A lone tyrosine is the only aromatic residue in the mostly helical site on this target, an antitoxin from Actinomycetes. Facing it is a 91-residue minibinder.

Target sequence: MELVSIEARTALVASTEKSEFRDGTAAYDAASMAMIRLAALLERQEMTETAEAALSRDELAAIRTTRNIAAHAGYRNMNDDLLWLAVTERVPDILERLLSALPRA

Starting binder: SASELLEKAKEKTLEIYSKSSKAERLKELFEKAEELTEEGQKSVAKFALKILEKNPDIPPSQALLFIAAALFWAGAPVGWTEEDLEEAEEQ

The two are predicted to dock like this:
């Protein structure tokens, strides 16, 4: 499940010392990919209702913006503090809310 | 200190983008950042200074979005406008 895969990446980041979180590390790559996958998941047509129910407009905008930074090679050397803050402080709650809002099947 | 670093980031950002139509919105965002915890203020300030140092060519609309994202993740209400978001779609 994509949300579980994203959650696993956030857990990897949380096990890392902030002082060692930098471009070129596994934790940085995990945080970048978590944001990229989360933004891509929320852009899927079948996720529209779930995203609107679980997340604010500001949260959706922040996720897209952070994905754009994470995906752009020219911005990788400046993105460590932003990714750390998003992935360790806020994204776990976002994932929990998305999981709770998913249709049961 | 966090507040000194934030003021430095604000001054540098507004100096660079003083001619842009985005300058007032950027000023507003830095004023919202003053309401953050010390850790949040440092995170926003460091990010803003890194943008300007590492990517001096970055357009003001993109700098605005990136700073707004940092402000949001640090815990402040950003209140992103439609104009802010339309610029992001052009990337």
């Amino acid at each position: 499940m994509e949300l579980v895969s994203i959650e696993a990446r956030t857990a990897l980041v949380a096990s890392t010392e902030k002082s060692e979180f930098r471009d070129g590390t596994a934790a940085y790559d995990a945080a970048s990919m978590a944001m990229i996958r989360l933004a891509a998941l929320l852009e899927r047509q079948e996720m529209t209702e779930t995203a609107e129910a679980a997340l604010s407009r500001d949260e959706l905008a922040a996720i897209r913006t952070t994905r754009n930074i994470a995906a752009h090679a020219g911005y990788r050397n400046m993105n460590d503090d932003l990714l750390w803050l998003a992935v360790t402080e806020r994204v776990p709650d976002i994932l929990e809310r998305l999981l709770s809002a998913l249709p049961r099947a | 200190s966090a507040s000194e670093l934030l003021e430095k980031a604000k001054e540098k950002t507004l100096e660079i983008y003083s001619k842009s139509s985005k300058a007032e919105r950027l000023k507003e965002l830095f004023e919202k950042a003053e309401e953050l915890t010390e850790e949040g203020q440092k995170s926003v300030a460091k990010f803003a200074l890194k943008i300007l140092e590492k990517n001096p060519d970055i357009p003001p609309s993109q700098a605005l979005l990136f700073i707004a994202a940092a402000l949001f993740w640090a815990g402040a209400p950003v209140g992103w406008t439609e104009e802010d978001l339309e610029e992001a779609e052009e990337q």

All structures and outcomes here are computed, and none is measured in an assay. Each variant changes the parent sequence, the best binder so far. Residues belong to the binder unless marked as the target's.

## Variant 1

The changes are Q to I at position 62 in helix 4, and L to V at 85 and A to I at 88 in helix 5. Q62 hydrogen-bonds to target Y75, L85 rests on target A61, and A88 has no steady partner. The takeaway: predicted binding improves, and this becomes the parent sequence.

I62 packs against target Y75, while V85 only grazes target R57. I88 covers target A61, R64 and T65 and makes a backbone hydrogen bond with target N68. This added packing plausibly helps, though no change is isolated.

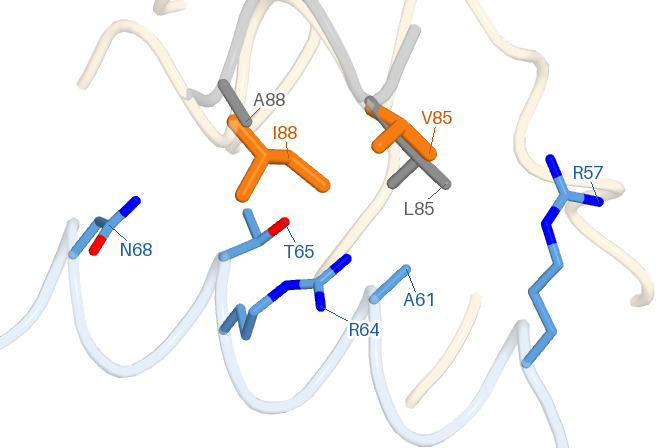
A to I at 88 and L to V at 85 beside target R57, A61, R64, T65 and N68, with old side chains gray, new ones orange and target residues blue. Here and below, any dashes link polar atoms that lie close in one sampled model; the discussion ignores those that don't recur across predictions.

## Variant 2

This variant takes I to R at position 51 in helix 3, and F to I at 72 and A to K at 74 in helix 4. I51 touches target M78, F72 spans target D58, E59, A62 and R90, and A74 brushes target L85. If these changes were made, binding would probably be compromised.

R51 forms salt bridges with target D80 and D81, and K74 with target E89, but I72 loses target R90. The new ion pairs apparently cannot repay the lost contacts.

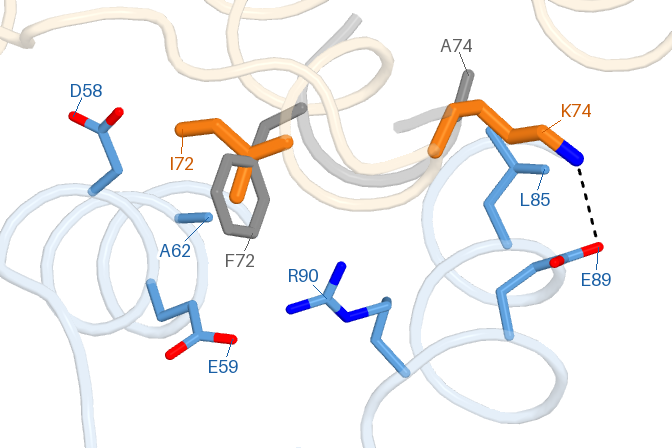
F to I at 72 and A to K at 74, with target D58, E59, A62, L85, E89 and R90.

## Variant 3

The loop changes are G to Q at position 75, which skims target R90, and T to D at 81, which lacks a steady contact. Applied together, they yield a far looser predicted binder.

Q75 settles against target R90, but I88 loses its packing. The loop may need glycine's backbone freedom to place helix 5.

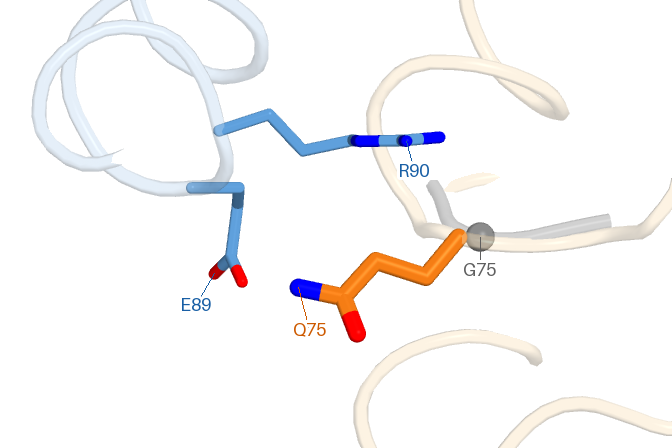
G to Q at 75, near target E89 and R90.

## Variant 4

Helices 3 and 4 take S to A at position 43, I to F at 51, L to F at 65 and F to M at 72. S43 grazes target L85, L65 grazes target T65, I51 meets target M78, and F72 reaches target R90. Computationally, this variant binds less favorably than the parent sequence.

F51 leaves target M78, and M72 keeps its backbone hydrogen bond to target R90 without packing there. Either loss could contribute.

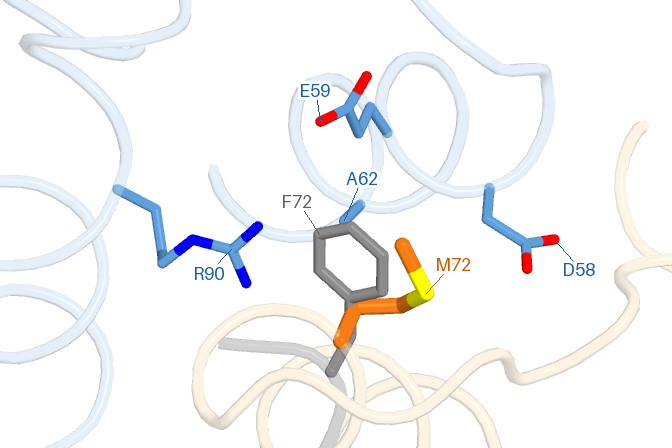
F to M at 72, with target D58, E59, A62 and R90.

## Variant 5

I to K at position 51, beside target M78, accompanies F to Y at 66, whose ring extends from helix 4 to target I69, Y75 and M78. The pair likely leaves complex formation about unaffected, so the parent sequence stays.

Y66 keeps those neighbors, suggesting room for a hydroxyl. K51 adds a salt bridge to target D80 and a hydrogen bond to target N77's backbone, without net benefit.

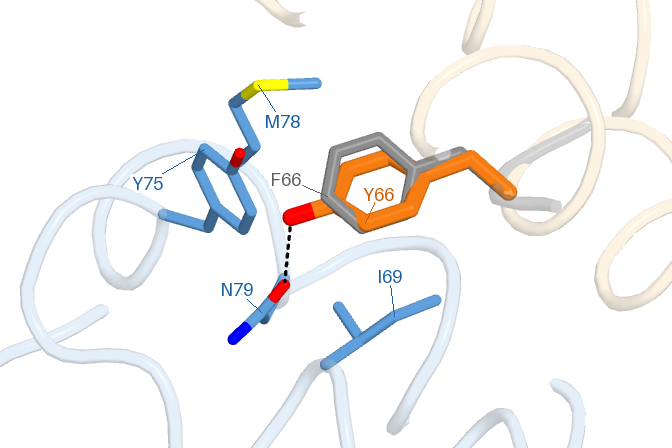
F to Y at 66, among target I69, Y75, M78 and N79.

## Variant 6

The changes are K to Y at position 50, F to L at 72, W to T at 73 and W to R at 80. K50 pairs with target D80, F72 lies against target R90, and loop residue W80 covers target D58, A61, A62 and T65. W73 nestles among target M35, I63, L82, V91 and I94, hydrogen-bonding to target T66. The takeaway: predicted binding deteriorates sharply.

No reliable arrangement of the complex emerges. Stripping these rings probably removes the interface's hydrophobic core.

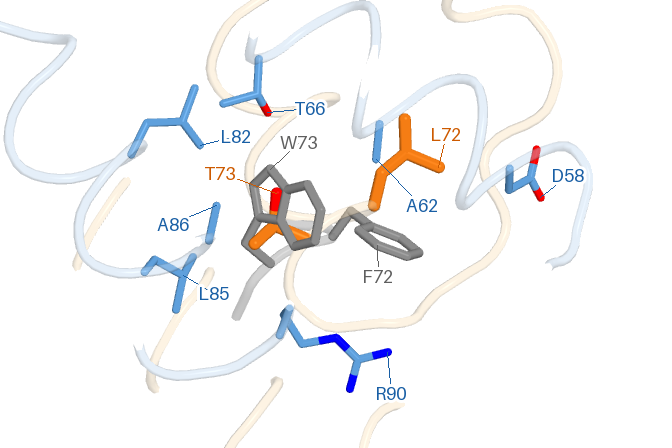
W to T at 73 and F to L at 72, with target A62, T66, L82, L85 and R90.

## Variant 7

This variant combines S to I at position 43, K to Q at 54 in helix 3, and F to V at 72. S43 skims target L85, K54 is unengaged, and F72 lies against target R90. With these changes, binding would probably be about the same, and the parent sequence stays.

V72 loses that packing, but I43 rests on target L85 and Q54 hydrogen-bonds to target N77, perhaps compensating.

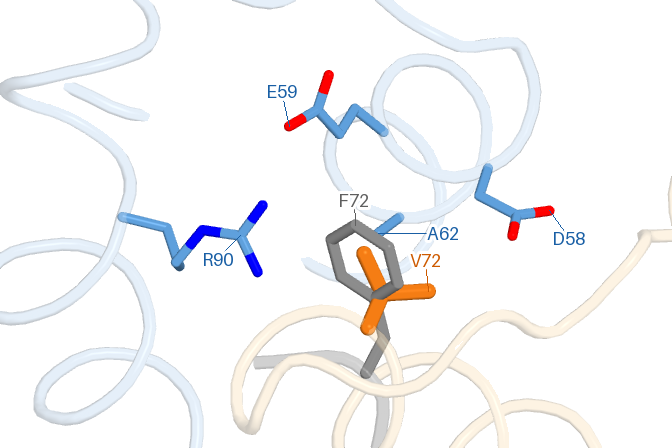
F to V at 72, beside target D58, E59, A62 and R90.

## Variant 8

The changes are K to L at position 50, N to D at 55, A to E at 69 and E to R at 82. K50 pairs with target D80, loop residue N55 meets target M78, A69 in helix 4 faces target T65 and L82, and E82 grazes target R57. Together they yield a much looser modelled binder.

E69 hydrogen-bonds to target T66, but the binder shifts and the other changed positions disengage. A carboxylate probably fits poorly beside nonpolar target I69 and M78.

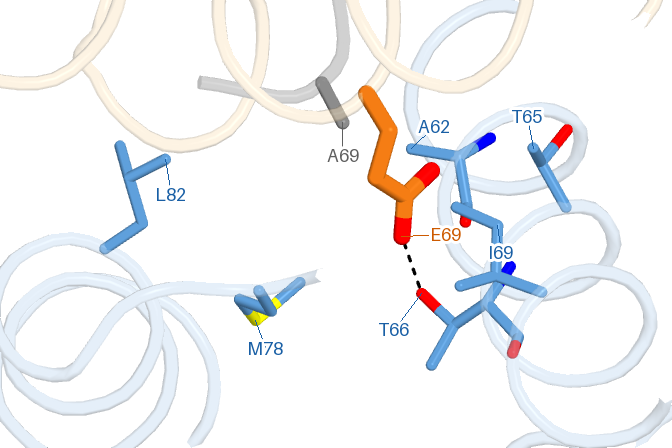
A to E at 69, among target T65, T66, I69, M78 and L82.

## Variant 9

The loop takes G to Y at position 75, near target R90, and W to V at 80, over target D58, A61, A62 and T65. Computationally, binding compares very unfavorably with the parent sequence.

The new tyrosine reaches target E89 and R90, but V80 holds no steady contact. Valine is probably too short, and losing glycine may again matter.

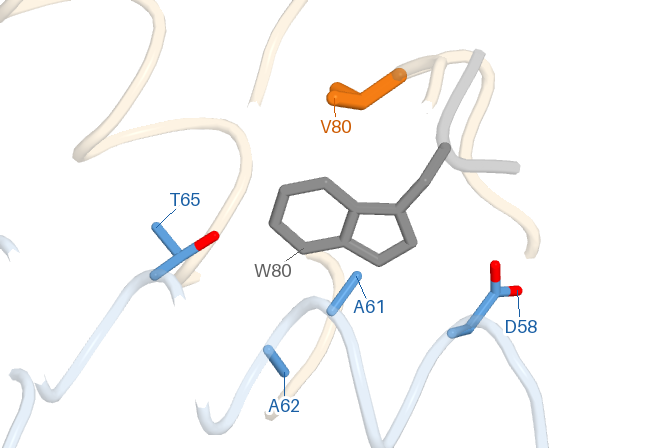
W to V at 80, with target D58, A61, A62 and T65.

## Variant 10

The changes are P to D at loop position 59, L to T at 65, F to W at 72 and I to V at 88. P59 is unengaged, L65 grazes target T65, F72 meets target R90, and I88 covers target A61, R64 and T65. The set likely disfavors complex formation.

W72 preserves the old ring's contacts, whereas V88 disengages, suggesting that isoleucine's extra reach matters.

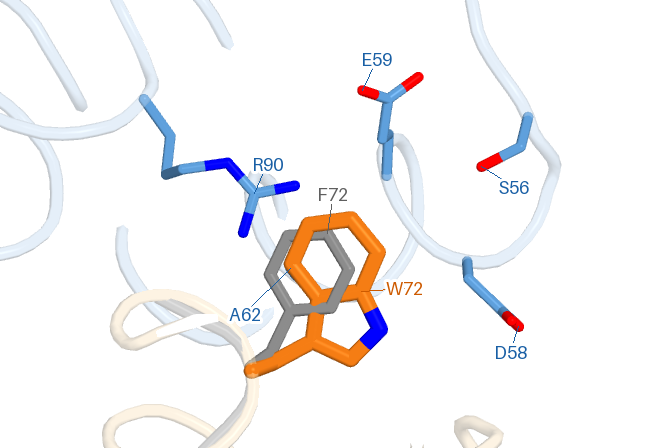
F to W at 72, near target D58, E59, A62 and R90.

## Variant 11

Helix 4 takes S to K at position 61 and A to K at 68, neither previously in steady contact. The takeaway: predicted binding improves, giving a new parent sequence.

Neither lysine engages the target. Elsewhere, N55 meets target Y75 and Q91 hydrogen-bonds to target N68, while some packing disappears. The benefit seems indirect.

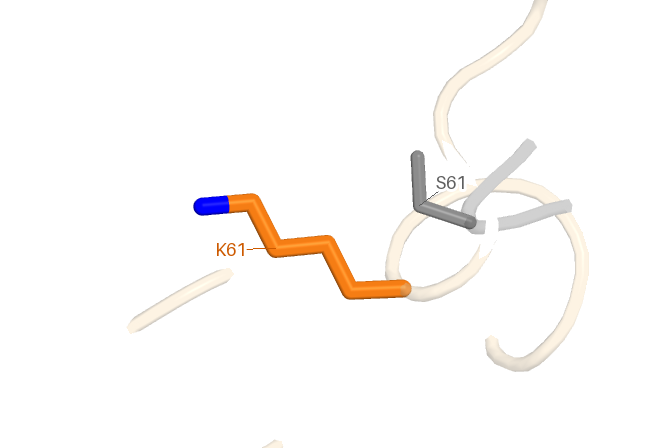
S to K at 61, with no target residue near enough to draw.

## Variant 12

P to E at position 77, an unengaged loop site, accompanies V to L at 85, which grazes target R57. If both were made, binding would probably be improved, and they are carried forward.

E77 stays free, and the restored leucine only brushes target R57 and A61. The contacts do not explain the gain.

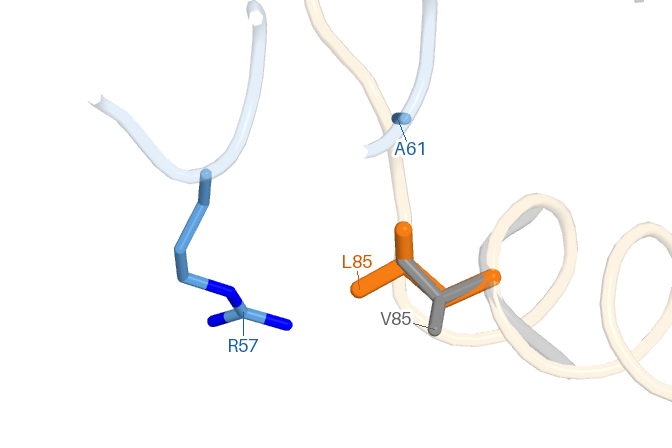
V to L at 85, beside target R57 and A61.

## Variant 13

The changes, all in helices, are E to K at position 24, E to D at 39, K to S at 61 and D to E at 84. Only E39 touches anything, faintly, at target K18. They yield a tighter predicted binder, which becomes the parent sequence.

None of the new residues holds a contact, although A74 now packs against target L85. The cause is unclear, but K61 appears dispensable.

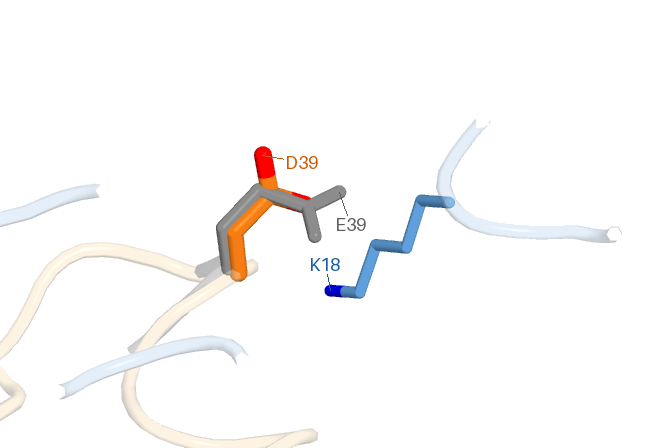
E to D at 39, with target K18.

## Variant 14

This variant takes S to R at position 43, A to W at 69 and V to N at loop position 78. The old residues touch target L85, T65 and, lightly, D58, respectively. Computationally, it binds far less favorably than the parent sequence.

The binder cannot be placed with confidence. Tryptophan may overcrowd the space where alanine meets the target helix.

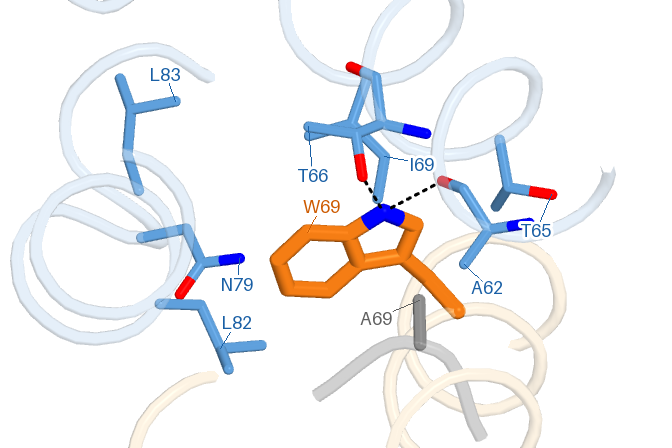
A to W at 69, among target T65, T66, I69 and L82.

## Variant 15

The changes are N to D at position 55, L to I at 65 and Q to R at terminal position 91. N55 rests on target Y75, L65 skims target T65, and Q91 meets target N68. They likely disfavor complex formation strongly.

D55 hydrogen-bonds to target Y75 and I65 packs against target T65, but R91 scarcely reaches target N68. F47, I51 and A74 also lose packing, which may outweigh the gains.

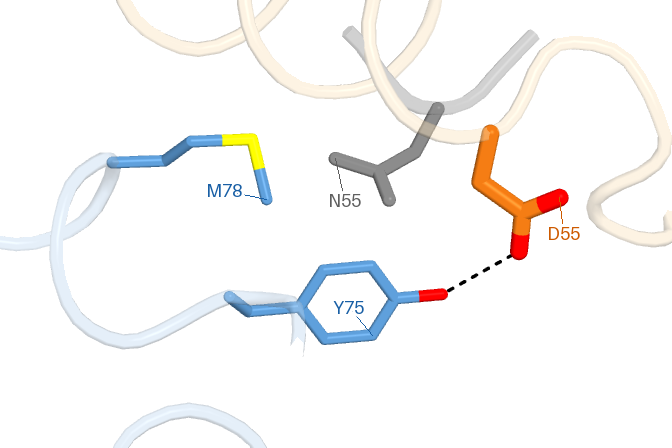
N to D at 55, near target Y75 and M78.

## Variant 16

A to G at position 69, against target T65, accompanies Q to W at 91, against target N68. The takeaway: predicted binding deteriorates greatly.

G69 makes only glancing contacts, W91 has no steady partner, and the binder shifts. Glycine may leave a gap and loosen helix 4, though the terminal change could share responsibility.

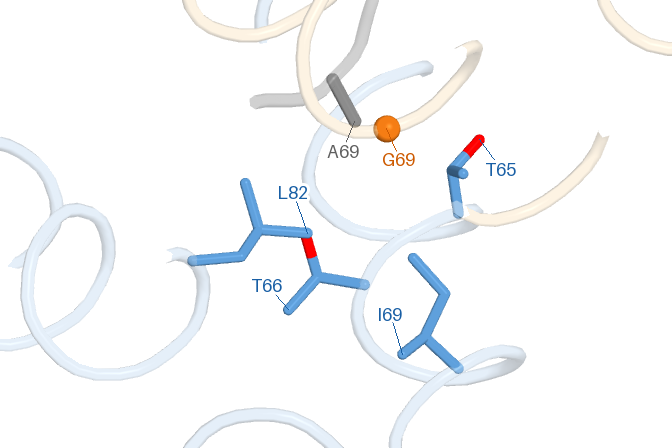
A to G at 69, with target T65, T66, I69 and L82.

## Variant 17

Helix 3 takes D to E at position 39, which is unengaged, and F to Y at 47, which touches target N79 and L82. If these were made, binding would probably be compromised.

E39 remains free, Y47 trades target N79 for target M78, and I51 leaves target Y75. The hydroxyl may disturb this largely nonpolar patch.

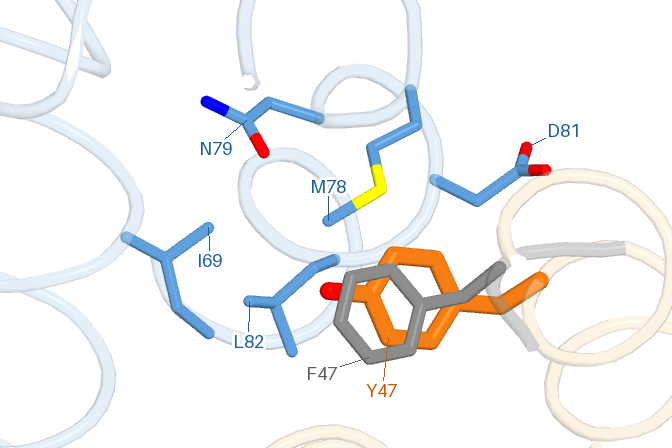
F to Y at 47, among target M78, N79, D81 and L82.

## What the predictions favor

The best design is variant 13, predicted to bind far better than the start: SASELLEKAKEKTLEIYSKSSKAKRLKELFEKAEELTEDGQKSVAKFALKILEKNPDIPPSIALLFIKAALFWAGAEVGWTEEELEEIEEQ

It differs from the start by carrying K24, D39, I62, K68, E77, E84 and I88.

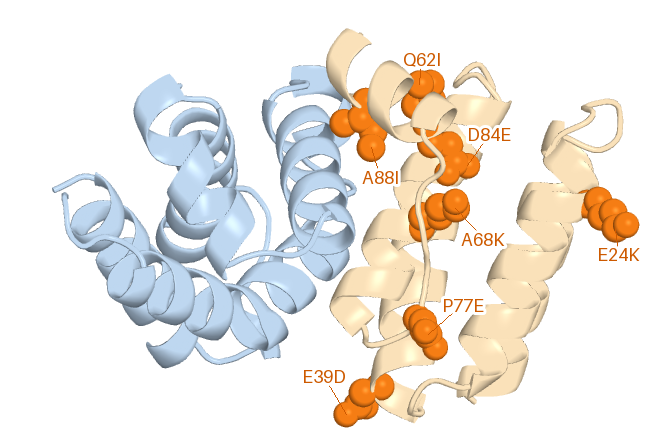
The final complex, with the target pale blue, the binder pale orange and changed side chains as orange spheres.

Because changes always come in groups, preferences at single positions are inferences. The predictions favor an aromatic core: W73 in the target's hydrophobic pocket, F72 against target R90, and W80 over target A61 and A62. F47, I51 and F66 provide nonpolar packing around target Y75, M78 and L82, while I88 reaches target A61 and R64. At the rim, K46 and K50 complement target D80 and D81, and E82 and E89 complement target R57 and R64.

They also favor keeping a small alanine at 69, a flexible glycine at 75, and neutral amides at 55 and 91. They disfavor stripping the core rings, putting bulk, charge or glycine at 69, and trading packing for extra polar contacts.